The target was 2-amino-4-hydroxy-6-hydroxymethyldihydropteridine pyrophosphokinase from Robiginitomaculum sp.

Target sequence: MDKKVGQRIFSSANKAYIGFGANLPYVKLAPADTIICAKSALMAKGVRVLRFSRLWESPAWPDPTEPAYVNAVAEVVTTLPPFMLLRTMRGIERQFGRRRSYRNAPRTLDLDLLSYENHCLRTVHLTLPHPGIESRAFVLLPLQDIAPDWQLPGSGKTMDRLVQSLSEESRNSVSPLNDDKMC

Starting minibinder: LAFFYASAELLGSPAYQKLGDYLYSIMETDPDFLYGDKPLGRDNAEEAIRRVLARDPEFRRLYEEFEEEVRRQ

Folding the sequences together gives this model.
Amino acid sequence: MDKKVGQRIFSSANKAYIGFGANLPYVKLAPADTIICAKSALMAKGVRVLRFSRLWESPAWPDPTEPAYVNAVAEVVTTLPPFMLLRTMRGIERQFGRRRSYRNAPRTLDLDLLSYENHCLRTVHLTLPHPGIESRAFVLLPLQDIAPDWQLPGSGKTMDRLVQSLSEESRNSVSPLNDDKMC
Amino acid sequence: LAFFYASAELLGSPAYQKLGDYLYSIMETDPDFLYGDKPLGRDNAEEAIRRVLARDPEFRRLYEEFEEEVRRQ
């Protein structure tokens, strides 16, 4: 095999999964509306959204007395290498008034790079797949909505196995948002 | 630029990781890094990387280390 003809990491169409979360109003937007606006902002930066999950509601973590989160996951295609995609996502967070004043502070918008193709990466600024993905129902259930055949990079665990490995309490704490305010 | 064409195995290399972390630190300190009002595409990203290569000796050094790793693959 000629190594010069081998698989290119950063082709014209790199698939990634991005997690969305919000639990504070932004200006006059409810968290659900903030997430929809963030999806649009991502597309305006040239990241093509192929699929977007239902919105899901879950308790805040680690402090359940904080406002509940609304979460979603997107399947996207991008021409950007992982670190540059991450930078774009951080720019969008700042655009939506993200303040990191203390650990686990309530957030107007949180964007997480969950996976990028099948690559594994662990650096100071970026870990792929995202380190929380296996244990978080608020990531796995929205991800299952749009990618039921997805496999965790590295281990190859199937979506069904990942969801089955969640505790029943964790799975039951996350529910689809039946929200008329989007109309 | 090799940064945009590396194999999957190269992503796990120390050279790629050091280069990527350093680049990310530069991008965090420059709020206008490459984006402006334009949708980001590969050409914009490559132009930005070439700009950093021209301006930042440490990035150039890290990039050379990465290119050597690419050649070994």

All structures and effects were computed, not measured, by comparing predicted interfaces.

Round 1 tested Gly20Trp/Ala45Ile, and the predicted binding outlook was negative. In the binder's second helix, Gly20 had only grazed the target's Phe83, whereas tryptophan reached Pro81, Phe83 and Met84. In the third helix, isoleucine kept alanine's contact with Met84. However, the binder's Phe3 and Phe4 both lost Pro81, and Phe4 also lost Met84, so the added bulk may have displaced existing packing. The starting design remained the baseline.

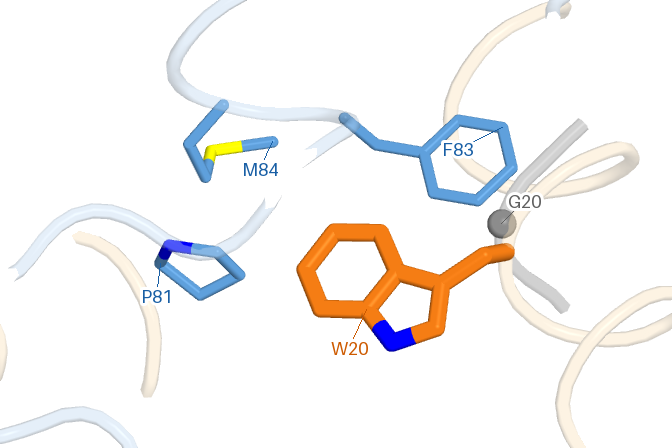
Gly20Trp beside the target's Pro81, Phe83 and Met84, with the old side chain gray, the new one orange and target residues blue. Dashes in these pictures mark polar contacts in a single prediction; a bond that most other predictions lack is treated as absent in the text.

Carrying Phe4Ser/Tyr16Asp in round 2, the binder was predicted to interact far more weakly than the baseline. Phe4, in the N-terminal loop, had rested against the target's Pro81 and Met84, and Tyr16, in the second helix, against Phe83 and Leu121. The variant could not be placed reliably. Small polar groups are probably poor substitutes for rings on these hydrophobic surfaces, though neither mutation was tested alone.

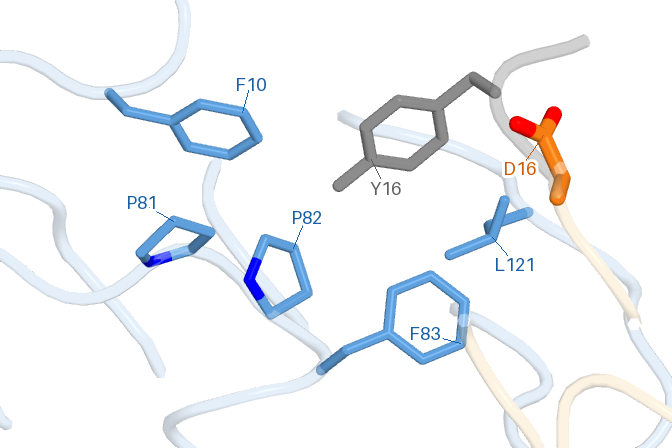
Tyr16Asp laid onto the earlier pose, near the target's Pro81, Pro82, Phe83 and Leu121.

In round 3, the Tyr24Arg/Ser25Val variant performed far worse than the baseline in the prediction. On the second helix, Tyr24 had nestled among the target's Phe83, Leu86, Arg87 and His125, while Ser25 only brushed His125. No dependable pose emerged. Losing the ring and bringing a positive charge near Arg87 were plausible causes, but valine's share could not be separated out.

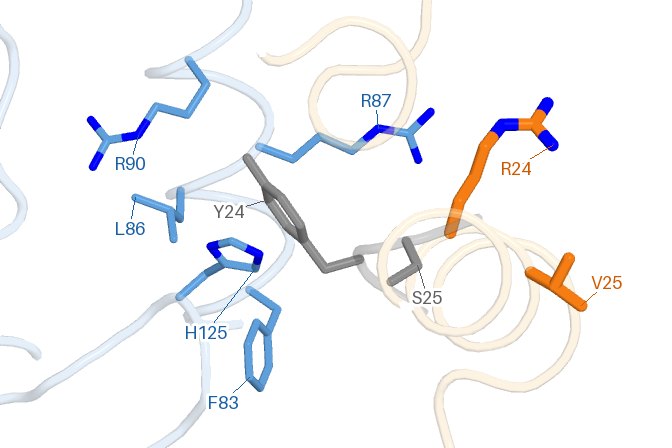
Tyr24Arg/Ser25Val with the target's Phe83, Leu86, Arg87, Arg90 and His125.

Phe4Leu/Leu23Val, in round 4, was a predicted setback. Leu4 kept only a faint touch on the target's Pro81, and Val23, in the second helix, gave up leucine's marginal contact with Met84. The pose shifted: the binder's Tyr5 met Ile9 and its Tyr24 hydrogen-bonded to Arg90, but Phe3 left Pro81, Tyr16 left Leu121 and Tyr24 left Arg87. The smaller side chains may have filled the interface too poorly to hold the original placement.

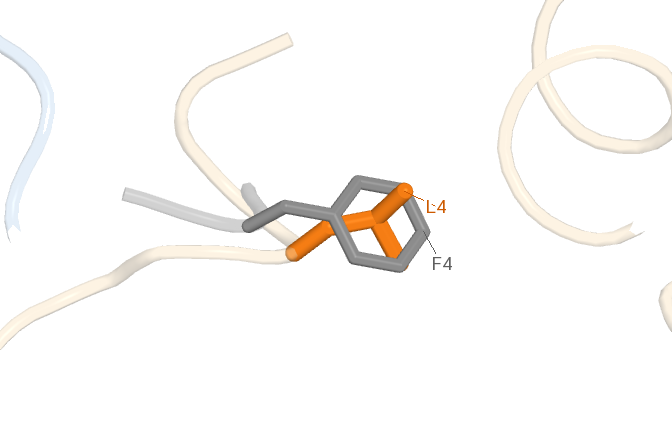
Phe4Leu with the old binder laid onto the new pose and no target residue close enough to draw.

Round 5 altered the binder by Asp21Pro, which loosened its modelled grip. From the second helix, Asp21 had hydrogen-bonded to the target's Thr123 and to the backbone of Val124 and His125. With proline, the binder's position became uncertain. Proline lacks the carboxylate that made those bonds and tends to disrupt helices, and either could have mattered.

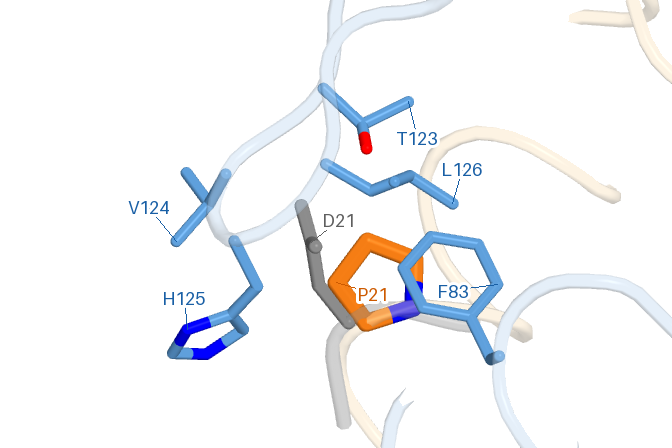
Asp21Pro beside the target's Thr123, Val124 and His125.

For Leu11Ala in round 6, the computed binding outlook was strongly positive. Alanine, in the first helix, retained leucine's contact with the target's His119. Around it, the binder's Ala6 gained a backbone hydrogen bond to His119, Ala8 settled against Asn118, and Gln17 bonded to the backbone of Arg122. The shorter side chain probably let the binder sit more snugly along this target loop. The variant became the baseline.

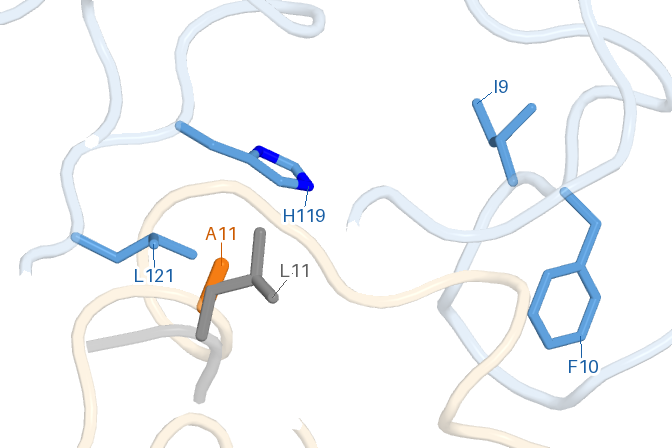
Leu11Ala with the target's Ile9, Phe10, His119 and Leu121.

With Ala8Pro in round 7, the predicted interaction roughly matched the baseline's. Proline kept alanine's contact with the target's Asn118 and added His119, while the binder's Met27 lost its backbone hydrogen bond to Arg87. Proline is often tolerated near the start of a helix, where this one sat, but it offered no clear gain and was not kept.

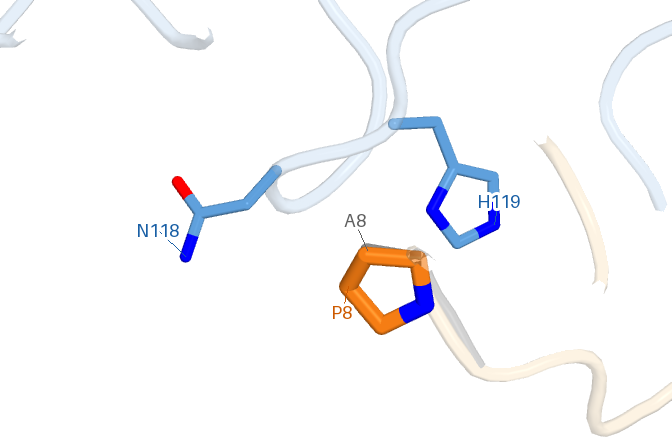
Ala8Pro next to the target's Asn118 and His119.

The Ala8Pro/Ser25Glu variant of round 8 was predicted to perform on par with the baseline. Pro8 lay against the target's Asn118, as alanine had. Glutamate, longer than serine, turned a glancing contact with His125 into packing and a hydrogen bond. That bond may have been too exposed to water to add much, and the baseline stood.

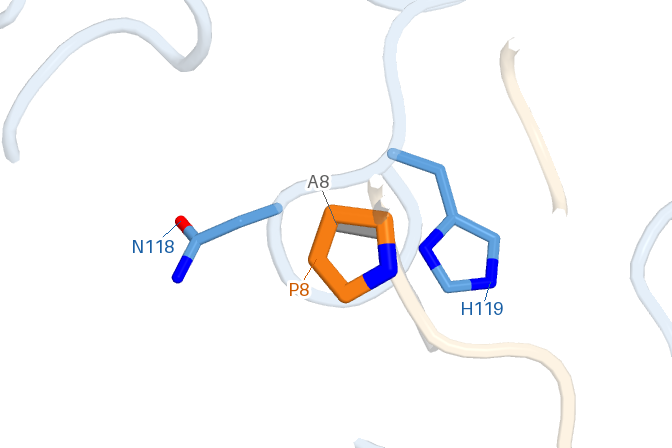
Ala8Pro beside the target's Asn118 and His119.

Round 9's Tyr24Leu was a large predicted setback. Leucine still touched the target's Arg87 and His125 but lost tyrosine's contacts with Phe83 and Leu86. A new salt bridge from the binder's Glu28 to Arg94 did not compensate. Together with the earlier arginine variant, this suggested that the site needed the reach and flat face of a ring, and that hydrophobicity alone was insufficient.

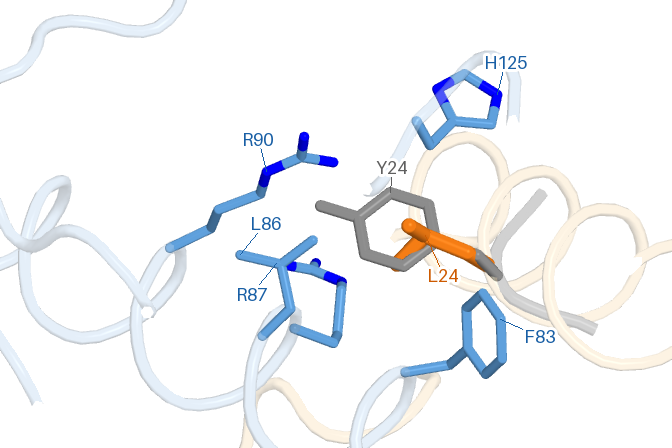
Tyr24Leu among the target's Phe83, Leu86, Arg87, Arg90 and His125.

Round 10 introduced Gln17Tyr, and the binder's computed grip slackened greatly. In the second helix, Gln17 had lain along the target's Leu121 and Thr123 and hydrogen-bonded to the backbone of Arg122. Tyrosine kept Leu121 but traded the others for packing and a hydrogen bond with His119. The pose moved, and although the binder's Asp37 gained a backbone bond to Lys45, Phe3 lost Pro81, Ala6 lost His119 and Ala8 lost Asn118. The ring apparently undid the close fit that had come with Leu11Ala.

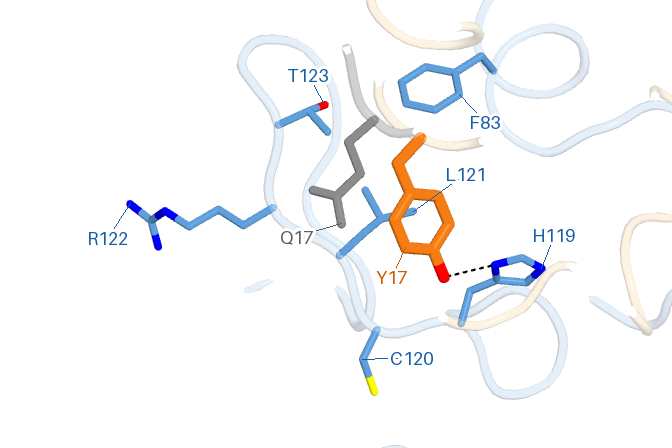
Gln17Tyr with the target's His119, Leu121, Arg122 and Thr123.

Round 11 tested Tyr5Asn/Leu34Asp, whose predicted binding outlook was positive. Both positions lay in binder loops. Tyr5 had leaned on the target's Phe10, whereas asparagine only skimmed Ser12 and Asn14, and Asp34 touched Arg87 more lightly than leucine had. The gains appeared elsewhere: the binder's Phe4 made a backbone hydrogen bond to Asn14 while losing Met84, Tyr16 reached Pro82, and Glu28 formed a salt bridge with Arg94. Smaller side chains may have let their neighbors settle, and aspartate may have suited the arginine-rich surface, but neither mutation could be credited alone. Both joined the baseline.

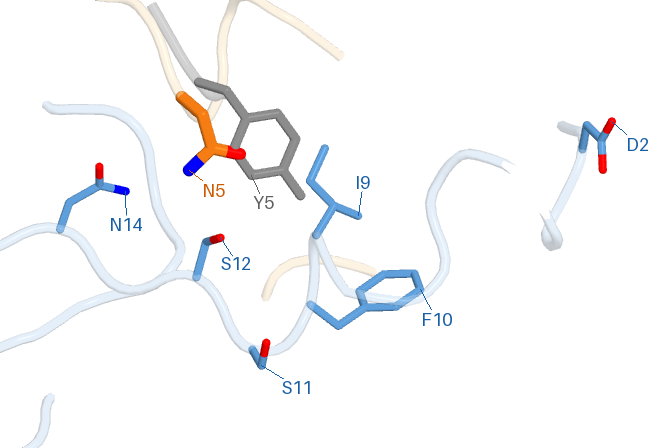
Tyr5Asn near the target's Phe10, Ser12 and Asn14.

Bearing Ala8Pro/Ala54Glu in round 12, the binder was expected to hold the target about as firmly as the baseline did. Pro8 again preserved the contact with the target's Asn118, and position 54, in the third helix, made no lasting contact as either residue. The binder's Glu28 lost its salt bridge to Arg94, and Leu40 its backbone bond to Lys45, suggesting that neither link was essential. The pair was not adopted.

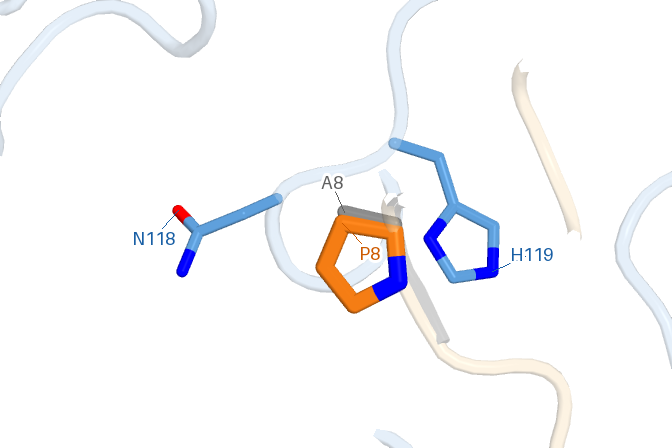
Ala8Pro with the target's Asn118 and His119.

In round 13, the Ser25Glu variant performed about as well as the baseline in the prediction. Glutamate again hydrogen-bonded to the target's His125, which serine had scarcely reached. Tested alone, the extra bond still brought no evident benefit, so serine stayed.

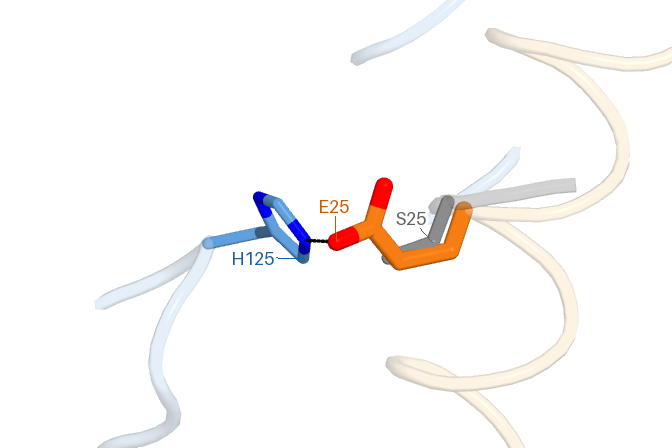
Ser25Glu beside the target's His125.

Lys38Glu, in round 14, was predicted to be a wash. This binder loop position only grazed the target's Lys45 with either charge, probably too loosely for the reversal to matter. The binder's Arg42 lost its backbone hydrogen bond to Thr79 at no apparent cost, and the baseline was unchanged.

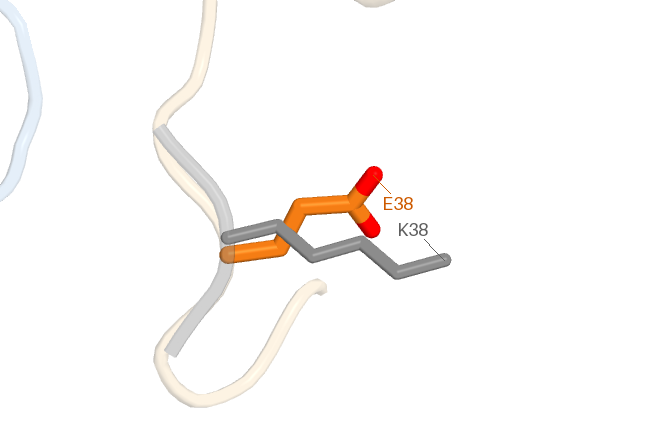
Lys38Glu, with no target residue near enough to draw.

Round 15 changed the binder by Asp21Ile, weakening its predicted grip. Isoleucine still sat against the target's Thr123 and His125 but could not reproduce aspartate's hydrogen bonds to them or to the Val124 backbone. The binder's Phe4 regained Met84, while Gln17 lost its bond to Arg122 and Glu28 its bridge to Arg94. Since proline had also fared worse here, the carboxylate's bonding was the likely common loss.

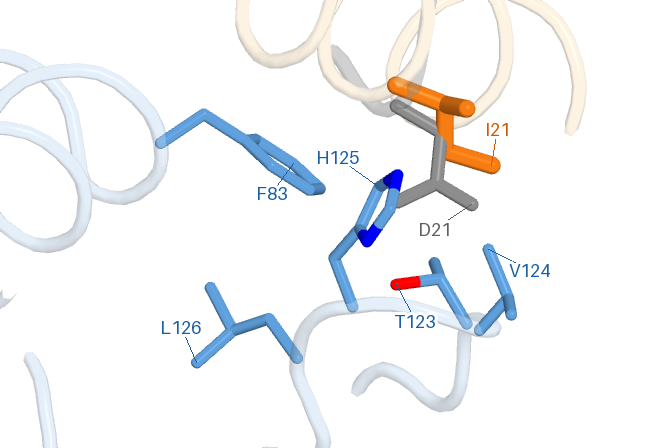
Asp21Ile against the target's Thr123, Val124 and His125.

The best design came from round 11 and carried Tyr5Asn/Leu11Ala/Leu34Asp. It had a confidently modelled interface and was predicted to bind far better than the starting design.

Its sequence: LAFFNASAELAGSPAYQKLGDYLYSIMETDPDFDYGDKPLGRDNAEEAIRRVLARDPEFRRLYEEFEEEVRRQ

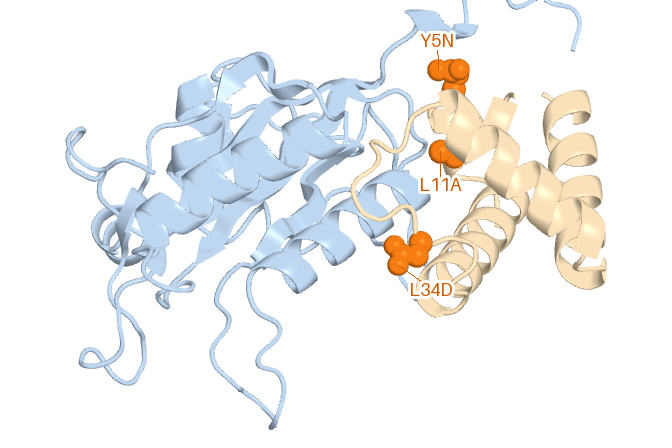
The final complex, with the target pale blue, the binder pale orange and the side chains that differ from the start as orange spheres.

The predictions favored an interface carried by the binder's second helix. Tyr24 supplied a ring for the target's Phe83, Leu86, Arg87 and His125, Asp21 a hydrogen-bond acceptor for the loop from Thr123 to His125, and Gln17 a slender polar side chain for the Arg122 backbone. Rings at binder positions 4 and 16, covering the target's Pro81, Pro82, Phe83 and Leu121, also looked worth keeping, though that evidence came only from paired mutations.

Binder position 11 did much better with alanine than with leucine beside the target's His119, and smaller polar residues at 5 and 34 helped as a pair. Proline at 8 and glutamate at 25, 38 or 54 made little difference. The predictions argued against replacing Tyr24 with leucine, removing the Asp21 carboxylate, placing a bulky ring at 17, or enlarging positions 20 and 45 together.